Scientist: The target is a short-chain dehydrogenase from Bacillota: MAKHEFGIMTDAPQSGKRYDEYEPRKYDCISVDDDYVEGIAEKLGFIDFYWHTLSIKEKGLAYYGISLIPPCSLKAFIDVIDDIPELYELKGLLEKALSQNKWVIHYGL

The starting nanobody, numbered sequentially rather than by an antibody scheme, is: QLQLVESGGGLVQAGGSMRLSCAASRNIVNFIVGWHRQAPGKQRELVAKIDGVNPSYADSVKGRFTISRDNTKNTVYLQMNSLKVEDTAVYYCAAQKTLNGEIYWGQGTQVTVSS

In silico complex, binder last:
């Protein structure tokens, strides 16, 4: 079934590195059904994310790619999903990353 | 700003072939384009996507389906061969611009595979 993966990065993304490989086990990712991610995609459209590299800053998630979510964007992301019970696992992951000042990696479809 | 219109769906017997088209209202060279499908009562799933010249496929369709694009016609195709009853679904085209994160969806085209 169509799912997105979200995981906390132990270290910040490396400058000059392009993240292209699907490695959800490396970051102990949780899976989130695409229906819920697609349903919030527009609401995330004002939040800064990085697509594949630190040199490509974009609004919202890379639906077909890899997003690198900086700590400074995590509160806004949490606020978008705060009242969605089906996303409580994701919310908890984002809150943990925020409290640790760590980046989150997202694998799209 | 970007409109996507699917066409080419219909009724086909198992083992047959069909080609779907996704016509875009403007140039799509900077878009990643995906074909998705949703059978009744099931979650929508990604079937295939194409990023530039690089296609990828769901395991369930590898070797049977081929995604391609013709940027001169602003169109993305899904060639479906060796069709099975379980391929019956509404097929949706979607696109996301690589430099501006908006996602655009078509209205869908029905594919029905009969035994």
């Amino acid at each position: 079934m169509a799912k997105h993966e979200f995981g906390i990065m132990t270290d910040a993304p490396q400058s000059g590195k392009r993240y292209d490989e699907y490695e959800p086990r490396k970051y102990d990712c949780i899976s989130v059904d695409d229906d819920y991610v697609e349903g919030i995609a527009e609401k995330l459209g004002f939040i800064d994310f990085y697509w594949h590299t630190l040199s490509i800053k974009e609004k919202g998630l890379a639906y077909y790619g890899i997003s690198l979510i900086p700590p400074c964007s995590l509160k806004a992301f949490i606020d978008v999903i705060d009242d969605i019970p089906e996303l409580y696992e994701l919310k908890g992951l984002l809150e943990k990353a925020l409290s640790q000042n760590k980046w989150v990696i997202h694998y799209g479809l | 700003q970007l409109q996507l219109v699917e066409s080419g769906g219909g009724l086909v017997q198992a083992g047959g072939s069909m080609r779907l088209s996704c016509a875009a209202s403007r140039n799509i060279v900077n878009f990643i384009v995906g074909w998705h499908r949703q059978a009744p009562g099931k979650q929508r799933e990604l079937v295939a996507k194409i990023d530039g010249v690089n296609p990828s496929y769901a395991d369930s369709v590898k070797g049977r389906f081929t995604i391609s694009r013709d940027n001169t016609k602003n169109t993305v195709y899904l060639q479906m061969n060796s069709l099975k009853v379980e391929d019956t679904a509404v097929y949706y085209c979607a696109a996301q611009k690589t430099l501006n994160g908006e996602i655009y969806w078509g209205q869908g085209t029905q594919v029905t595979v009969s035994s």

Colleague: Nothing here is measured; all structures and effects on binding are computed predictions.

Scientist: The first step is K49M, in the binder's CDR2. The lysine lies against target Y64 and hydrogen-bonds to the target backbone at Y64 and L109. Should we expect methionine to improve the binder?

Colleague: No, expect a decline, so the starting design remains our reference. The variant cannot be placed reliably on the target. Methionine's side chain cannot donate those hydrogen bonds, and presumably offers too little in exchange.

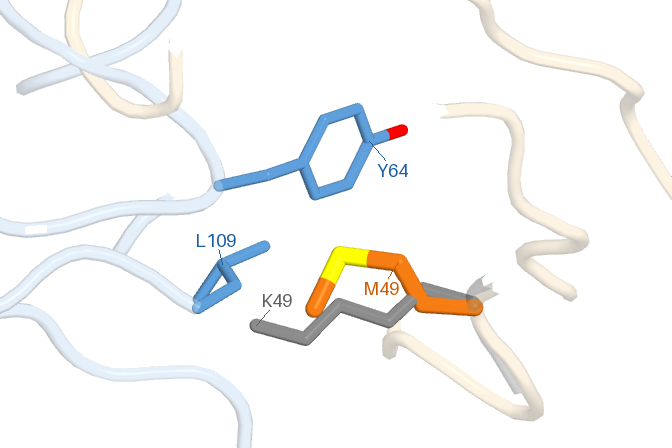
K49M is overlaid on the reference pose near target Y64 and L109, with the old side chain gray, the new one orange and target residues blue. Only one of the repeated predictions is pictured each time, with dashes for its possible hydrogen bonds; only those that persist from model to model count as bonds in the text.

Scientist: In CDR3, N100 only grazes target W51 and E58. Is N100I predicted to harm or help the complex?

Colleague: To harm it. No dependable pose emerges, and such faint contacts hardly explain the loss. Perhaps a branched hydrophobic side chain suits this part of the loop poorly.

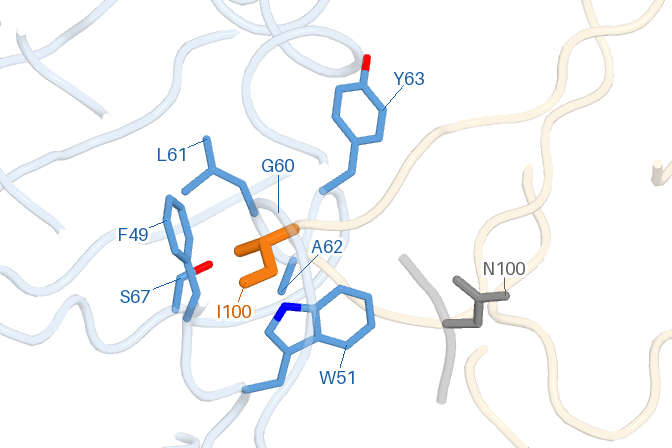
N100I is overlaid on the reference pose, with target residues including W51, L61 and Y63.

Scientist: Would the binder be expected to bind better or worse with N100H, replacing that same lightly touching asparagine?

Colleague: Worse, by the prediction, and again its placement is uncertain. Histidine is polar, so polarity alone seems insufficient; the loop may need something small here. The reference keeps N100.

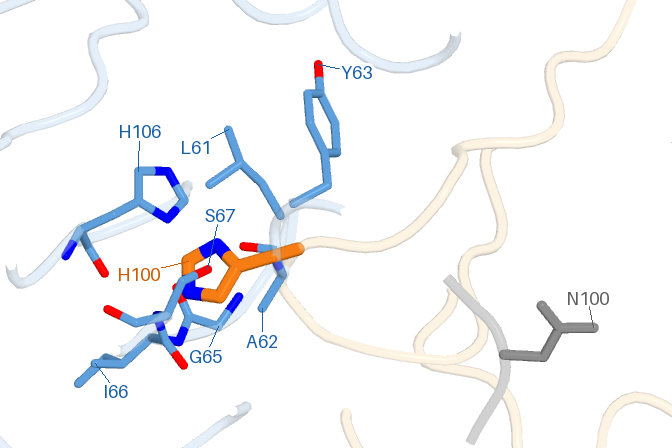
N100H is overlaid on the reference pose, with target residues including L61, A62 and Y63.

Scientist: Take I32V/L99D. I32 in CDR1 rests on target Y64, and L99 in CDR3 brushes target E58. Would you classify predicted binding as increased, decreased or unchanged?

Colleague: Increased, and this becomes the reference. V32 still rests on Y64, and D99 still brushes E58, so the contacts don't explain the gain. Valine may fit more comfortably, or aspartate may suit a largely exposed site, but neither mutation can take the credit alone.

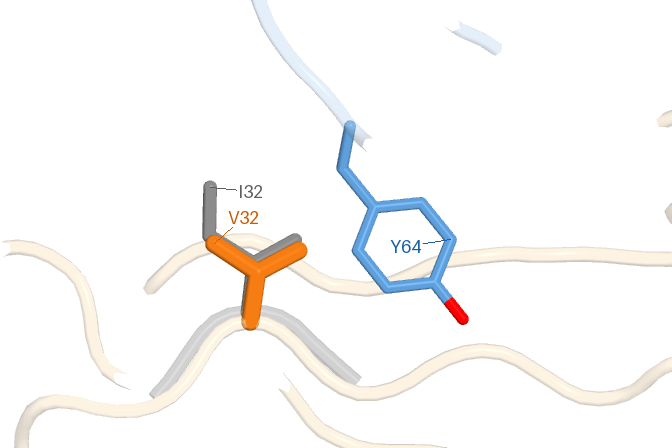
I32V is shown beside target Y64.

Scientist: In CDR3, A94 has marginal contact with target Y64, as D99 does with target E58. In which direction does A94G/D99E push modelled binding?

Colleague: Nowhere; it stays about level, and the reference stands. The G94 backbone hydrogen-bonds to Y64, while E99 skims target W51 and E58. Glycine's flexibility might offset the new bond, though the two mutations could also cancel each other.

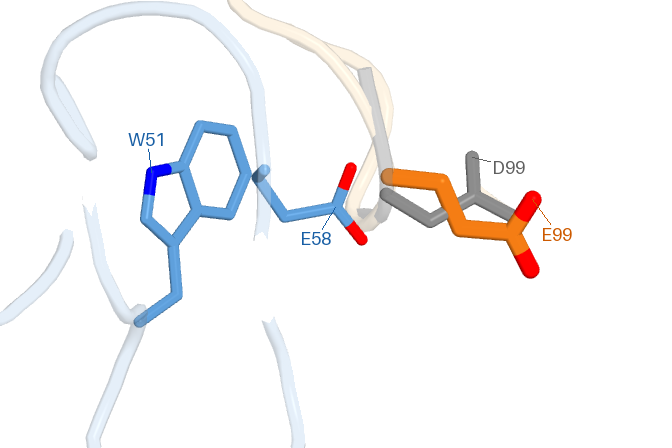
D99E is shown with target W51 and E58.

Scientist: I103, also in CDR3, sits against target Y63. Does I103Y sacrifice predicted binding strength?

Colleague: Yes, a great deal, so I103 stays. There is no trustworthy pose to inspect. My inference is that the space beside Y63 accommodates a compact aliphatic side chain but not a large ring with a hydroxyl.

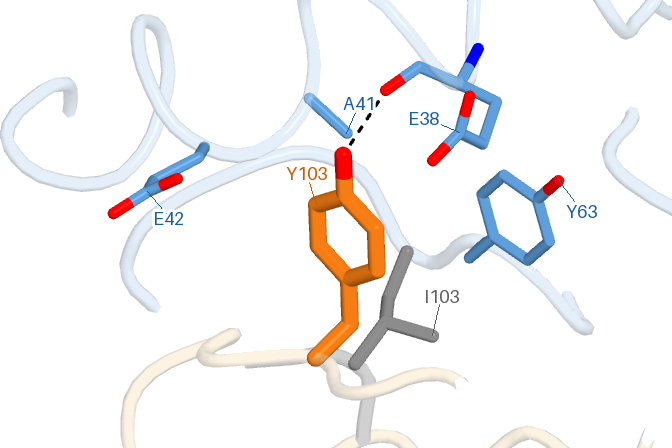
I103Y is shown with target E38, A41, E42 and Y63.

Scientist: V32I/K49R changes two binder residues that lean on target Y64, with K49 also bonding to the target backbone at Y64 and L109. Should we expect an improvement?

Colleague: No, expect a decline, and neither mutation is kept. Both new residues contact Y64, and R49 retains the hydrogen bond to its backbone, but the bond to L109 disappears. Arginine's broader tip may fit less well despite the same charge. Restoring I32 could also contribute.

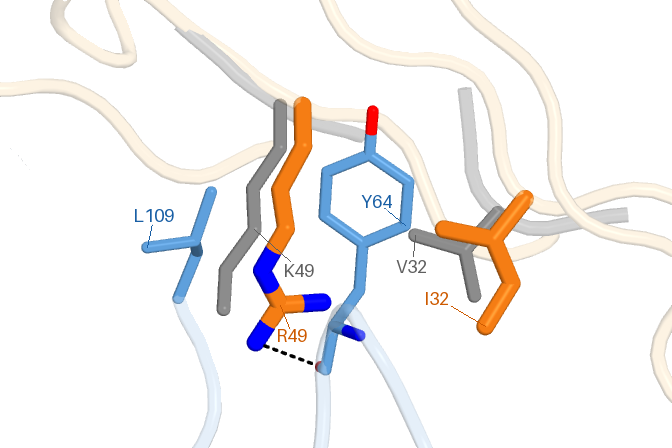
V32I/K49R is shown with target Y64 and L109.

Scientist: G101 in CDR3 scarcely meets target W51 and K59. Is G101P harmful or helpful in the predictions?

Colleague: Neither; it is roughly neutral and isn't carried forward. P101 settles against K59, and binder K49 gains packing against target L109. The loop apparently tolerates a rigid ring here, but extra contact need not bring a benefit.

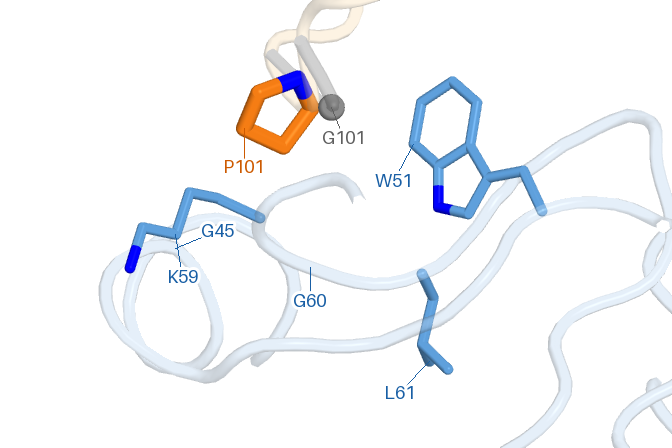
G101P is shown with target residues including W51, K59 and L61.

Scientist: Now G34Y/K49I. G34 in CDR1 just reaches target Y64, while K49 has its Y64 packing and its bonds to the target backbone. Would you expect better or worse binding?

Colleague: Far worse, with no reliable placement, so the reference holds. Tyrosine may crowd Y64 where glycine leaves room, and isoleucine gives up lysine's hydrogen bonds, perhaps without compensation. This step cannot separate the two effects.

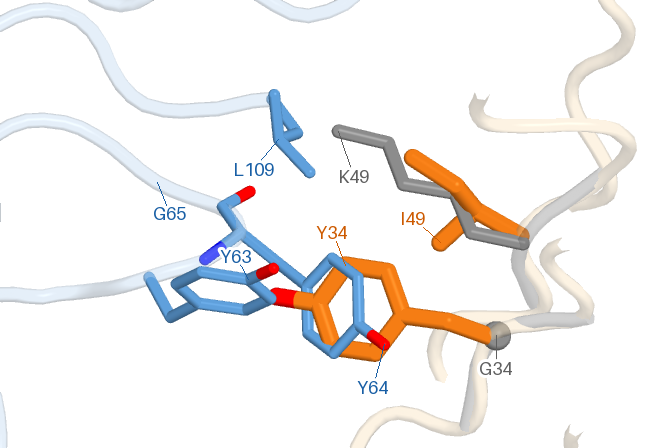
G34Y/K49I is overlaid on the reference pose near target Y63, Y64, G65 and L109.

Scientist: What about K49F alone, replacing the lysine that lies on target Y64 and bonds to the Y64 and L109 backbone? Is computed binding increased, decreased or unchanged?

Colleague: Increased, and F49 joins V32 and D99 in the reference. Phenylalanine presses against Y64 without those hydrogen bonds, and binder Q96 loses its own packing there. A flat aromatic ring may pair with the tyrosine well enough to repay these losses, which flexible methionine apparently cannot.

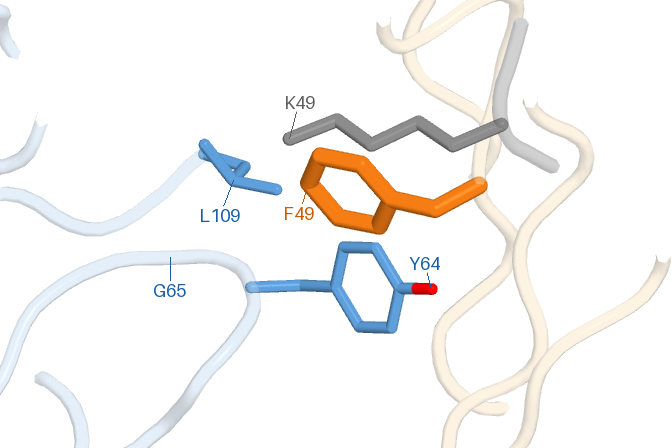
K49F is shown with target Y64, G65 and L109.

Scientist: Back in CDR3, T98 rests on target W51, and E102 lies against target E42, close to its like charge. Which way does T98D/E102D push predicted binding?

Colleague: Sharply downward, and the pair is dropped. The pose is uncertain, but D98 would put a charge where threonine meets an aromatic surface, and D102 would keep an acid near E42. Either could be responsible.

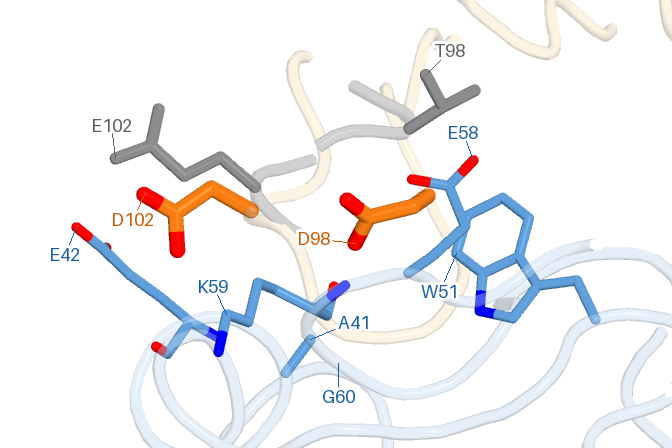
T98D/E102D is overlaid on the reference pose, with target residues including E42, W51 and E58.

Scientist: In the current reference, binder N100 lightly touches target G45 and K59. Does N100D sacrifice strength?

Colleague: Yes, the predicted loss is large, so N100 stays. D100 still grazes K59, and the small change in contacts doesn't account for the result. Since aspartate is about the size of asparagine, charge is the likelier cause, perhaps through repulsion from target acids such as E42 and E58.

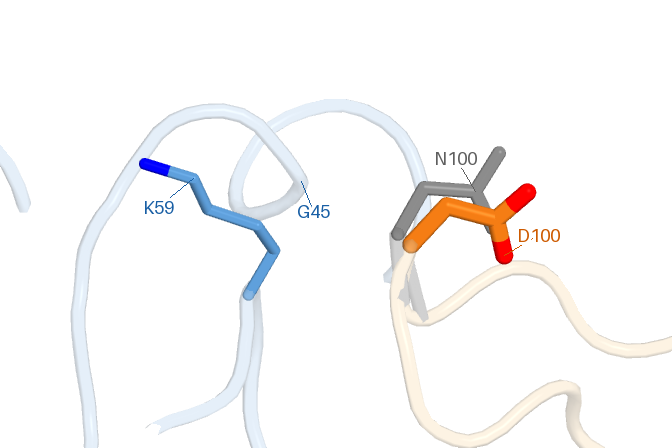
N100D is shown with target G45 and K59.

Scientist: Q96 in CDR3 nestles against target W51 and Y63 and hydrogen-bonds to the target backbone at L61 and Y63. If we introduced Q96E, should we expect the binder to improve?

Colleague: No, expect a steep decline, with no convincing pose. Glutamate keeps the shape but cannot donate hydrogen bonds as the amide does, and it probably brings a charge into a sheltered site.

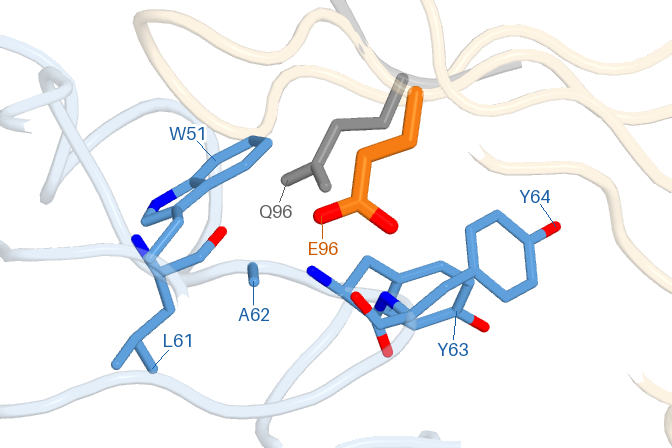
Q96E is overlaid on the reference pose, with target residues including W51, L61 and Y63.

Scientist: Q96M puts an uncharged side chain in place of that glutamine, with its aromatic neighbours and backbone bonds. Is it harmful or helpful?

Colleague: Very harmful in the prediction, and the placement is again unresolved. Methionine has similar reach but no amide. Together, these two mutations suggest that the site depends on glutamine's hydrogen bonding, and the reference retains Q96.

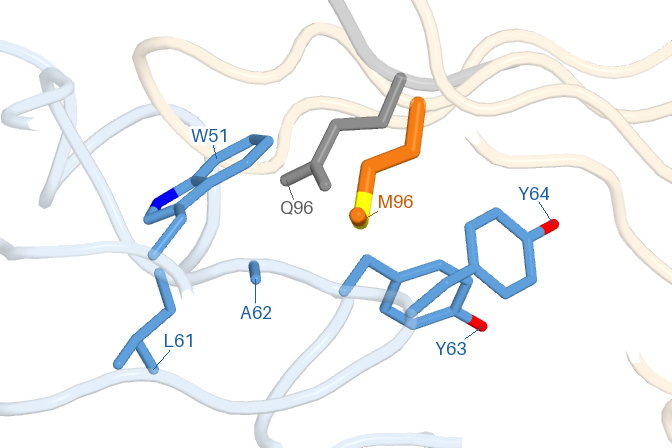
Q96M is overlaid on the reference pose, with target residues including W51, L61 and Y63.

Scientist: Consider T98V/N100S, where T98 contacts target W51 and N100 skims target G45 and K59. Would the binder bind better or worse?

Colleague: Neither; it is predicted to be similar, leaving the reference unchanged. V98 meets target W51 and E58, and S100 brushes target A41, E42, G45 and K59. A backbone hydrogen bond between binder G101 and target K59 is lost. Valine mimics threonine's shape and serine is small and neutral, which may explain why the pair is tolerated.

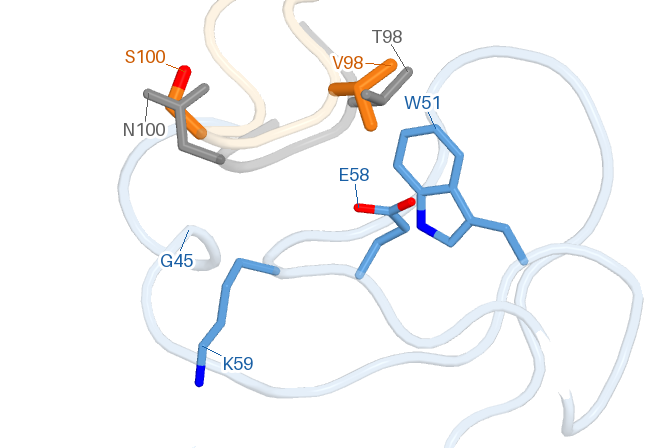
T98V/N100S is shown with target G45, W51, E58 and K59.

Scientist: E102I replaces the binder glutamate lying against the similarly charged target E42. How would you classify its effect on predicted binding?

Colleague: As increased, making this the new reference. I102 still lies against E42. It likely removes the repulsion while offering a nonpolar surface to the carbon portion of that target side chain.

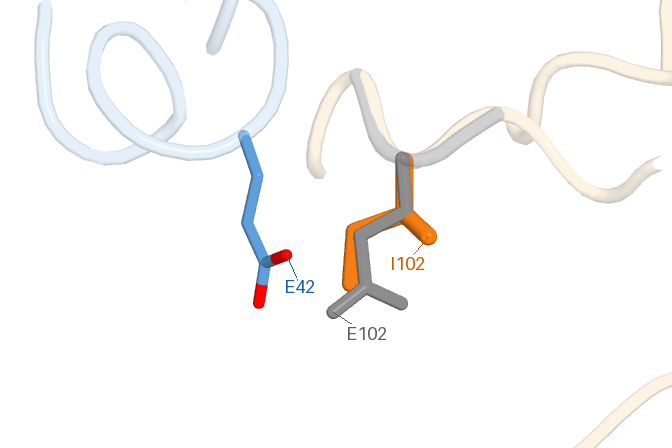
E102I is shown beside target E42.

Scientist: Which design comes out best overall?

Colleague: The one carrying I32V/K49F/L99D/E102I. It is predicted to be far better than the start, with moderate confidence in its modelled interface. Its sequence is: QLQLVESGGGLVQAGGSMRLSCAASRNIVNFVVGWHRQAPGKQRELVAFIDGVNPSYADSVKGRFTISRDNTKNTVYLQMNSLKVEDTAVYYCAAQKTDNGIIYWGQGTQVTVSS

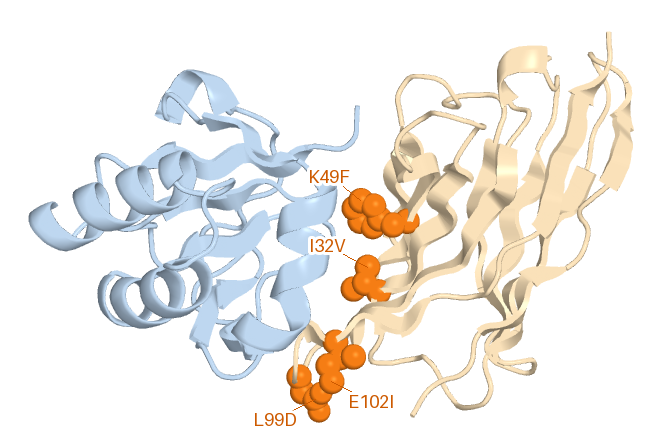
The final complex is shown with the target pale blue, the binder pale orange and the side chains that differ from the start as orange spheres.

Scientist: So what does this target want from a binder?

Colleague: The predictions favor close packing around target Y63 and Y64. Binder V32, F49 and the framework residues H36 and L46 surround Y64, with H36 also hydrogen-bonding to it. At 49, the aromatic ring does best among the side chains tried. Binder I103 and framework W105 cover Y63, with I103 also reaching target A41 and W105 hydrogen-bonding to target E38.

Along CDR3, they favor glutamine at 96 to bond with the target backbone, a small neutral residue such as threonine at 98 against target W51, and a nonpolar residue at 102 beside target E42. Position 100 seems to need a small, uncharged side chain, next to the backbone bond that G101 makes with target K59.

They argue against replacing Q96, putting tyrosine at 103 or placing acids at 100 and 102. Aspartate at 98 and bulk at 34 are also suspect, though each appears only in a paired mutation. The cost of charge seems to be local, since the best design carries D99 at the fringe of the interface.